Engineer: An arginine juts from a helix beside a hydrophobic patch on our target, the anti-sigma F factor antagonist from Methanobrevibacter.

The target sequence is: MELIKNKDESSLDVKIIGRLDTNTAPILEKELSNDLPDIKELTFDFEELFYISSAGLRVILSTQKIMNAQGKMLIKNVNGLVMEVFDATGFVDILTIE

The binder, a nanobody, starts as: EVQLVESGGGLVQPGGSLRLSCAASGFTAEFSVDSWVRQAPGKGLEWIGRIIEDIGTTYNPSLKSLVTISRDNSKNTLYLQMNSLRAEDTATYYCAKLVVNDLPGYGSSLKYYWGQGTTVTVSS

Predicted complex (target, then binder):
Amino acid sequence: MELIKNKDESSLDVKIIGRLDTNTAPILEKELSNDLPDIKELTFDFEELFYISSAGLRVILSTQKIMNAQGKMLIKNVNGLVMEVFDATGFVDILTIE
Amino acid sequence: EVQLVESGGGLVQPGGSLRLSCAASGFTAEFSVDSWVRQAPGKGLEWIGRIIEDIGTTYNPSLKSLVTISRDNSKNTLYLQMNSLRAEDTATYYCAKLVVNDLPGYGSSLKYYWGQGTTVTVSS
Repeated sequence: MELIKNKDESSLDVKIIGRLDTNTAPILEKELSNDLPDIKELTFDFEELFYISSAGLRVILSTQKIMNAQGKMLIKNVNGLVMEVFDATGFVDILTIE
Repeated sequence: EVQLVESGGGLVQPGGSLRLSCAASGFTAEFSVDSWVRQAPGKGLEWIGRIIEDIGTTYNPSLKSLVTISRDNSKNTLYLQMNSLRAEDTATYYCAKLVVNDLPGYGSSLKYYWGQGTTVTVSS
């Protein structure tokens, strides 16, 4: 998994490349814990996210919970496989997806 | 083996309240989404709402003012509180658990588990 981060004042863009699984989800969570303070706009780019596990789903939800308290979170470029998981679990009712 | 058991159905007068329970057993510590669904006689399934782990609850907009979904993790029990019941709320009520399992070399697999249902009748 690779993360490409772009932080500008209160905006943070995160591109996730590869797999968000049991081994990599904790890495994303730790990076976010360092970067989210004072962020009002968080954008995830899932264009090159090919796999998401239950651990990954938990990190995305906990991040949405944090952002509900301090700003907005947007997810873009979700592929069909990840979108099917989001539909079935009801994530589409909680997340902002473009 | 996994099991979902609903209870708390029965006869209730219009305007009354009822709380349904769904006890879960045998499930491993996987990511899951718990739901309530109902089926009125001669009708299709109607989604009531869902709770995603302990993070979020979403409801069918047409039912949101009438129902509350909650979960007691210490008892592995899902609840549906229904208020101001009407004759049209007469249905069989099911709990369902969607389990997200991680498969080696694959994405997540999704599996639904259903209870047998409990019947609620709203009548004078």

Analyst: That arginine is target R58, which forms a salt bridge with binder E53. Numbering runs sequentially along each chain, without an antibody scheme. All structures and outcomes here are computed predictions, not measurements. Each step edits the incumbent, the best binder so far, and is compared with it.

Engineer: The first edit is Y to G at position 106, in CDR3, where the tyrosine only grazes target Y51. Can you tell me if this makes a weaker binder?

Analyst: Not weaker, just about equivalent in the prediction, so the incumbent stays. G106 brushes target R19 and Y51, and binder F31, V100 and S108 each lose contact somewhere. The ring seems to contribute little in this design.

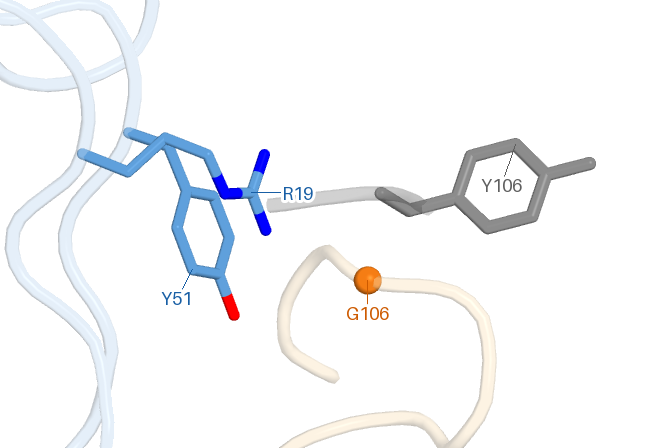
Y to G at position 106, with the old side chain gray, the new residue orange, and target R19 and Y51 blue. Throughout, dashed lines are the polar contacts of just the one model drawn; the text counts only contacts that most of the models share.

Engineer: Next come I to Y at position 55, in CDR2, and S to L at position 108, in CDR3. I55 rests on target L61, and S108 hydrogen-bonds to the backbone of target I52. What happens to binding?

Analyst: Predicted binding improves greatly, and both edits enter the incumbent. Y55 lies against target L61, K65 and I94 and hydrogen-bonds to N68, while L108 trades the backbone bond for packing against target S53 and V85. Binder D54 gains a salt bridge to target R58 and binder L110 reaches V85, though binder F31 loses some packing. The larger side chains probably bury more surface, but neither edit can be credited alone.

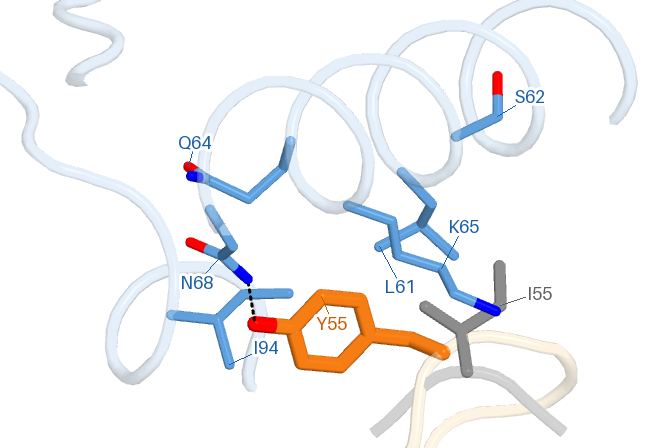
I to Y at position 55, with target L61, K65, N68 and I94.

Engineer: E30, in CDR1, hydrogen-bonds through its backbone to target R58. Does E to D at position 30 hurt binding?

Analyst: No, it is predicted to help, and D30 is carried forward. The backbone bond is unchanged, so the contacts don't explain the gain.

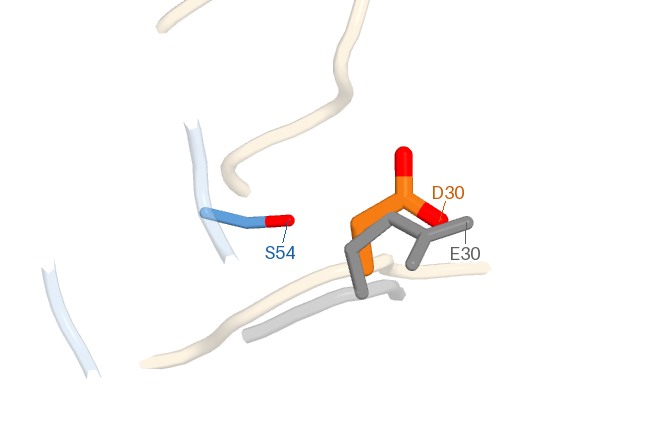
E to D at position 30, with target S54.

Engineer: V100, in CDR3, has only a glancing contact with target T89. Does V to T at position 100 leave affinity intact?

Analyst: No, predicted affinity drops, so valine stays. T100 hydrogen-bonds to target S54 and binder L108 gains contacts, but binder L110 leaves target V85. The new bond may not repay the cost of taking a hydroxyl out of water and shifting the loop.

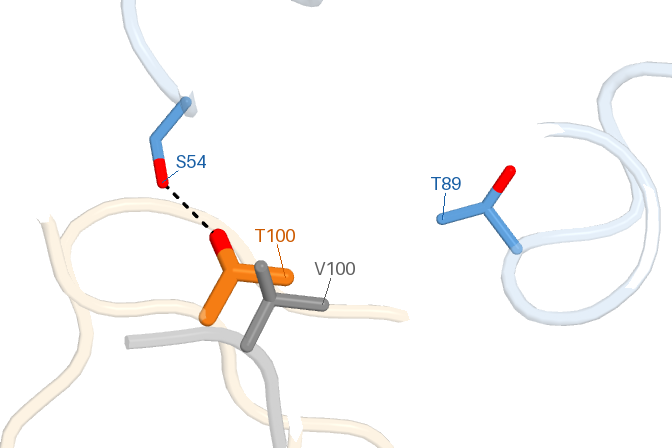
V to T at position 100, with target S54 and T89.

Engineer: D102, also in CDR3, sits against target S54 and hydrogen-bonds to both its backbone and its side chain. I wonder whether D to S at position 102 makes a weaker binder.

Analyst: Yes, a far weaker one is predicted, and the edit is dropped. S102 keeps those hydrogen bonds but loses the packing and the charge. Target S54 begins a helix, where exposed backbone amides tend to favor a negative partner, so the charge may be what matters.

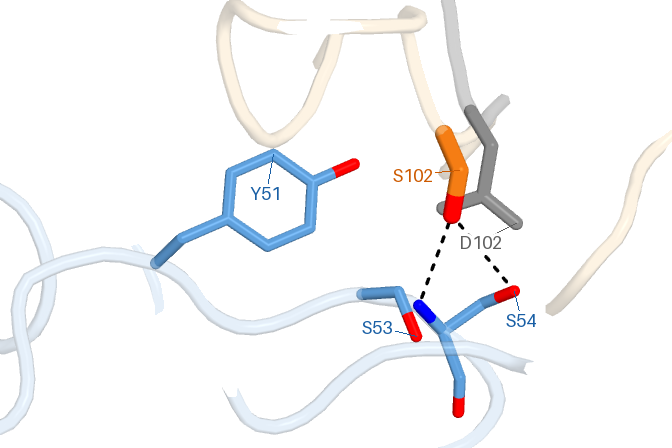
D to S at position 102, with target Y51, S53 and S54.

Engineer: Y55 contacts target L61, Q64, K65 and I94 and hydrogen-bonds to N68. What happens when the binder carries Y to R at position 55?

Analyst: Binding is expected to deteriorate, so tyrosine remains. R55 holds on to target L61 and bonds to S62, but gives up the other contacts, and binder D54 loses its salt bridge. A flexible cation is probably a poor substitute for a ring beside the positive K65.

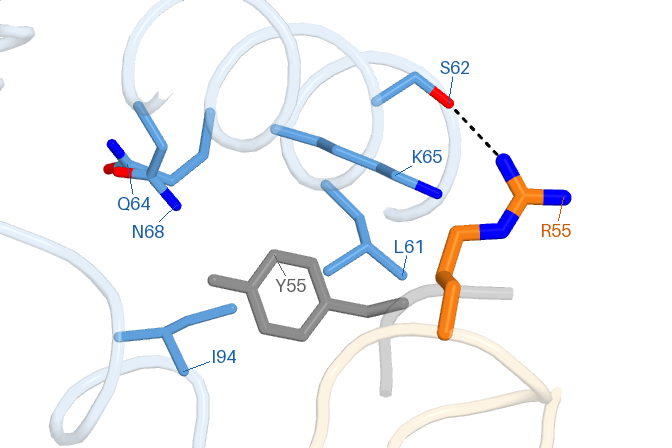
Y to R at position 55, with target L61, S62, K65, N68 and I94.

Engineer: Does D to E at position 102, lengthening the acid that holds target S54, hurt binding?

Analyst: Yes, it hurts predicted binding, though less than serine does, and aspartate stays. E102 leaves S54 and hydrogen-bonds to target Y51. The charge survives, but the extra methylene probably carries it past the start of the helix.

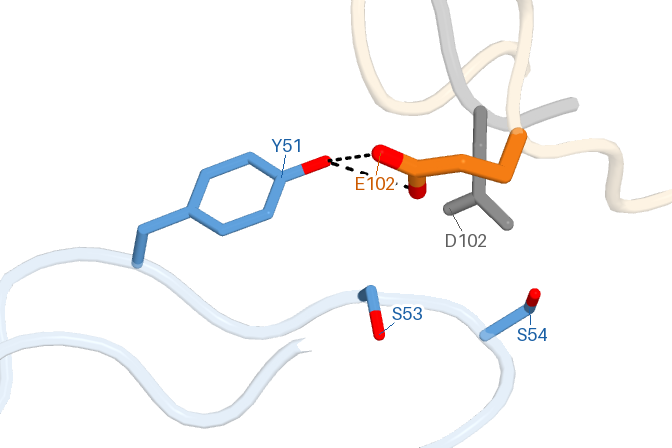
D to E at position 102, with target Y51, S53 and S54.

Engineer: Y to G at position 55 removes the side chain spanning target L61, Q64, K65, N68 and I94. Is affinity left intact?

Analyst: No, modelled affinity drops, and the incumbent stands. G55 merely skims target K65, and binder D54 again loses its salt bridge. New packing by binder F31 and T58 apparently cannot make up for the missing ring.

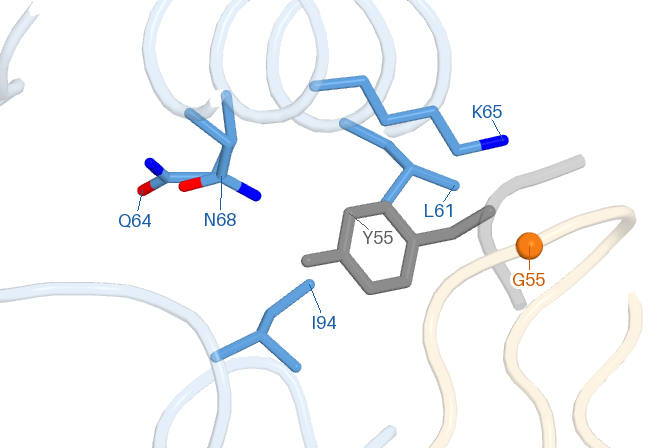
Y to G at position 55, with target L61, Q64, K65, N68 and I94.

Engineer: Can you tell me if D to H at position 102, replacing the carboxylate bonded to target S54, makes a weaker binder?

Analyst: Yes, much weaker by prediction, so it is not kept. H102 packs against and hydrogen-bonds to target Y51, abandoning S54. Together with serine and glutamate, this suggests that the position needs both negative charge and short reach.

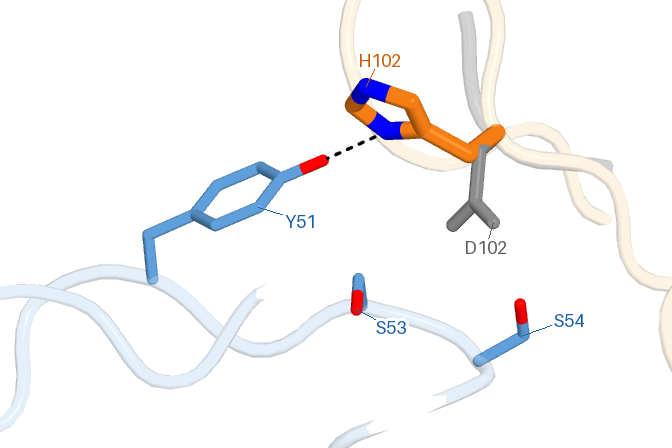
D to H at position 102, with target Y51, S53 and S54.

Engineer: This step pairs R to N at position 50 with I to T at position 52, both in CDR2. Binder R50 touches target G90 and forms a salt bridge with D93, while binder I52 leans on target F91 and I94. What happens to binding?

Analyst: Predicted binding deteriorates sharply, and neither edit is kept. The modelled complex is too uncertain for new contacts to be described. Losing a charge pair and hydrophobic cover together is a plausible cause, but their shares can't be separated.

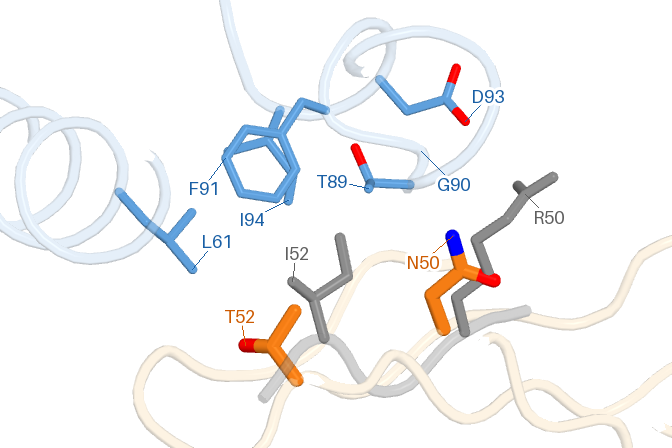
R to N at position 50 and I to T at position 52, with target G90, F91, D93 and I94.

Engineer: F31, in CDR1, nestles among target R58, L61 and F91. Does F to A at position 31 hurt binding?

Analyst: Yes, the predicted damage is large, so phenylalanine stays. A31 scarcely reaches target S54 and R58. Binder V33 also loses target T89, and binder L98 loses target A88. A methyl group probably leaves a gap in the hydrophobic center of the interface.

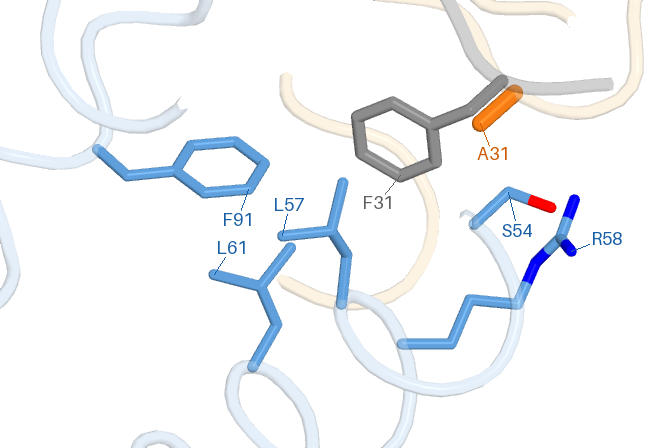
F to A at position 31, with target S54, R58, L61 and F91.

Engineer: Nearby, binder V33 rests against target T89. Does V to L at position 33 leave affinity intact?

Analyst: No, computed affinity falls, and valine is retained. L33 still meets T89, but binder R50 comes off target G90 and binder L98 off target A88. The longer side chain may crowd its neighbors.

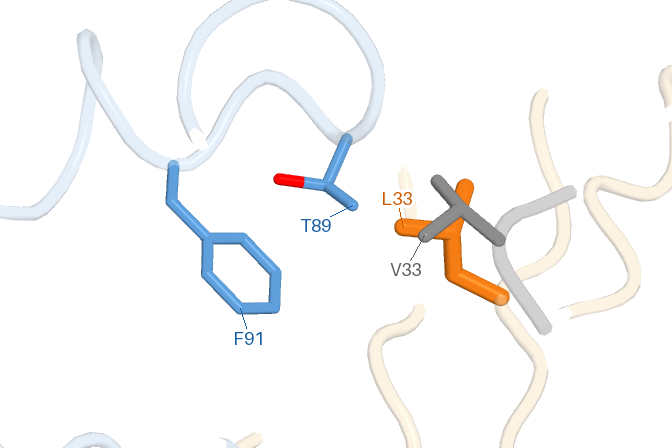
V to L at position 33, with target T89 and F91.

Engineer: Now take F to Y at position 31 with L to F at position 110, in CDR3. F31 contacts target R58, L61 and F91, and L110 contacts target V85. I wonder whether this is a weaker binder.

Analyst: Yes, far weaker in the prediction, and both are set aside. Y31 keeps the same partners and F110 adds target A88, yet binder V33, Y55 and L98 lose target T89, L61 and A88 respectively. A buried hydroxyl or the bulkier residue at 110 could be disturbing the fit, but this step can't say which.

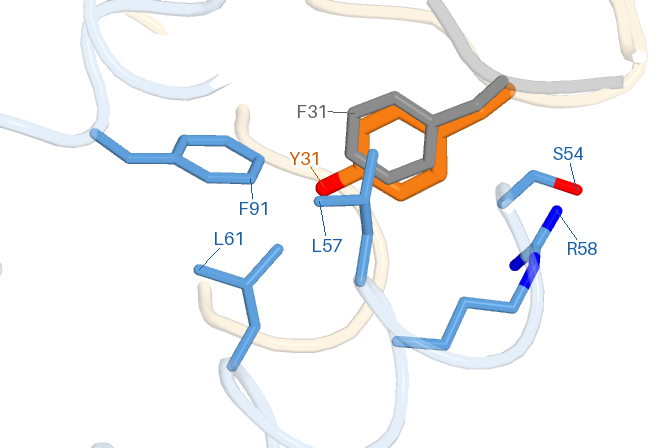
F to Y at position 31, with target L57, R58, L61 and F91.

Engineer: D30 meets target R58 through a backbone hydrogen bond. What happens with D to L at position 30?

Analyst: Binding is predicted to deteriorate, so aspartate remains. The backbone bond persists and binder F31 and I52 gain packing, while binder D54 loses its salt bridge to R58. Since glutamate also ranks below aspartate, a short, polar side chain may suit this spot, though no direct contact shows why.

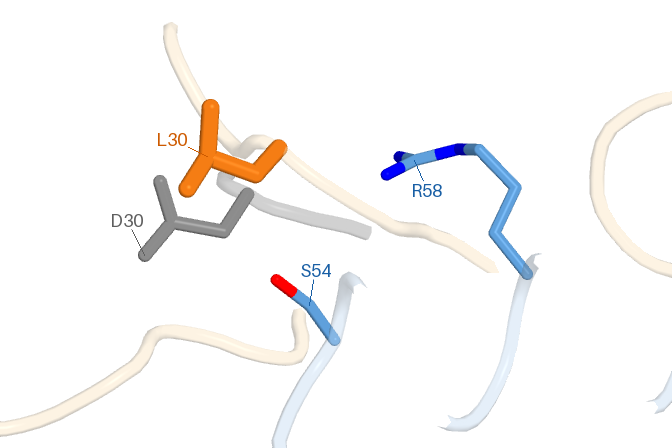
D to L at position 30, with target S54 and R58.

Engineer: G107, in CDR3, just brushes target Y51. Does G to Q at position 107 hurt binding?

Analyst: No, it helps predicted binding, and Q107 joins the incumbent. The glutamine itself still only brushes Y51, but neighboring binder Y106 now settles against target R19 and Y51. Replacing a flexible glycine may steady the loop in a shape that presents that ring.

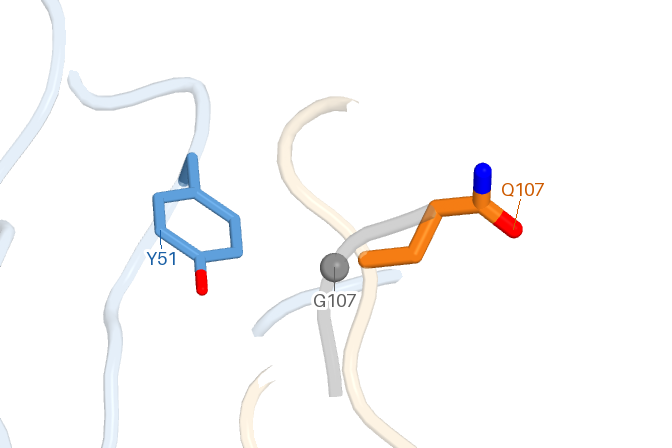
G to Q at position 107, with target Y51.

Engineer: Next are I to K at position 52 and L to W at position 98, the latter in CDR3. Binder I52 covers target F91 and I94, and L98 covers target A88 and T89. Does affinity stay intact?

Analyst: No, predicted affinity drops steeply, and the incumbent holds. K52 contacts target G90 and F91, bonds to the G90 backbone and pairs with D93, but leaves I94. W98 touches target A88 and bonds to its backbone, but leaves T89. Binder Y55 loses target K65 and N68, and binder D54 its salt bridge. The new polar bonds seem not to repay the disrupted fit, and either edit could be responsible.

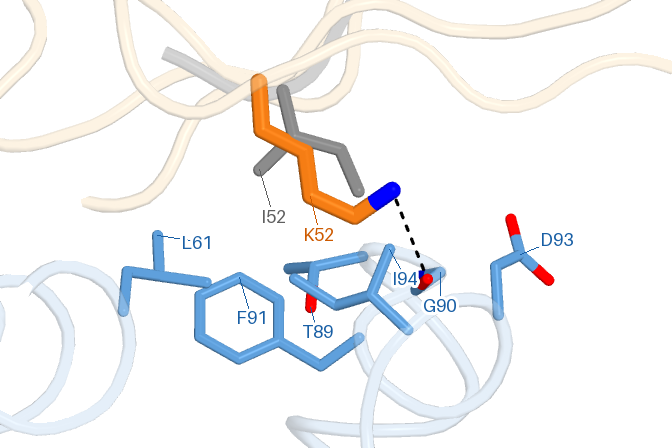
I to K at position 52, with target G90, F91, D93 and I94.

Engineer: L108 now lies against target Y51, S53 and V85. Can you tell me if L to K at position 108 makes a weaker binder?

Analyst: Yes, a much weaker one is expected, so leucine stays. K108 exchanges all that packing for a salt bridge with target E84. A charge pair competing with water is probably worth less than the surface leucine buries.

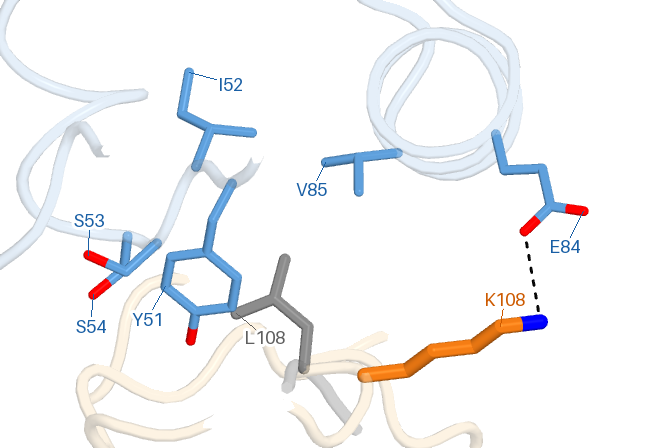
L to K at position 108, with target Y51, S53, E84 and V85.

Engineer: Y55 rests on target L61, K65 and I94 and bonds to N68. What happens with Y to W at position 55?

Analyst: Predicted binding stays about level, and the incumbent keeps tyrosine. W55 covers the same L61, K65 and I94, and hydrogen-bonds to the L61 backbone instead of N68. Binder T58 gains target I94, while binder I52 loses target F91 and binder D54 its salt bridge. A broad aromatic face seems to matter more than the particular hydrogen bond.

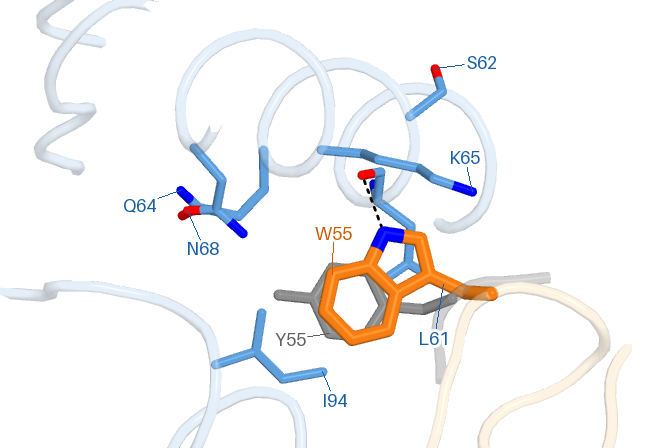
Y to W at position 55, with target L61, K65, N68 and I94.

Engineer: Which design is best overall?

Analyst: The one carrying E to D at position 30, I to Y at position 55, G to Q at position 107 and S to L at position 108. It is predicted to bind far better than the start, with a confidently modelled interface.

Its sequence is: EVQLVESGGGLVQPGGSLRLSCAASGFTADFSVDSWVRQAPGKGLEWIGRIIEDYGTTYNPSLKSLVTISRDNSKNTLYLQMNSLRAEDTATYYCAKLVVNDLPGYQLSLKYYWGQGTTVTVSS

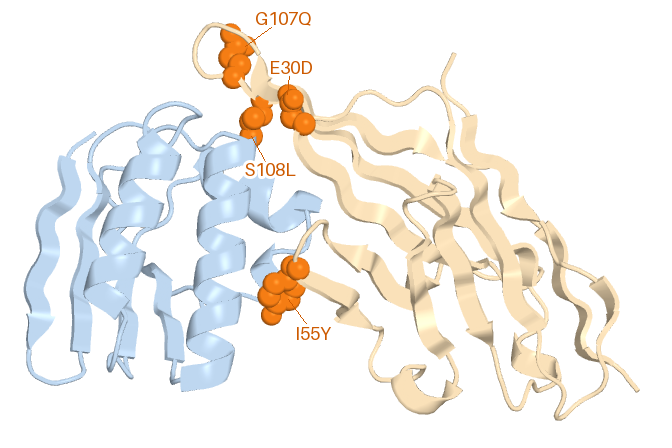
The whole final complex, with the target pale blue, the binder pale orange and the side chains that differ from the start as orange spheres.

Engineer: So what does this target want from a binder?

Analyst: The predictions favor phenylalanine at binder position 31, against target L57, R58, L61 and F91, and a large aromatic at 55, across target L61, K65 and I94. They also favor aspartate at 102, where target S54 starts its helix, and leucine at 108, over target Y51, S53 and V85. In support, they prefer aspartate at 30, valines at 33 and 100, and glutamine over glycine at 107.

Binder R50, I52, L98 and L110 look worth keeping, although that evidence comes from paired edits. Binder E53 and D54 pair with target R58 in the model, but neither is varied. The predictions disfavor removing the rings at 31 and 55, enlarging 33, changing the charge or reach at 102, and trading hydrophobic packing for a new hydrogen bond or salt bridge.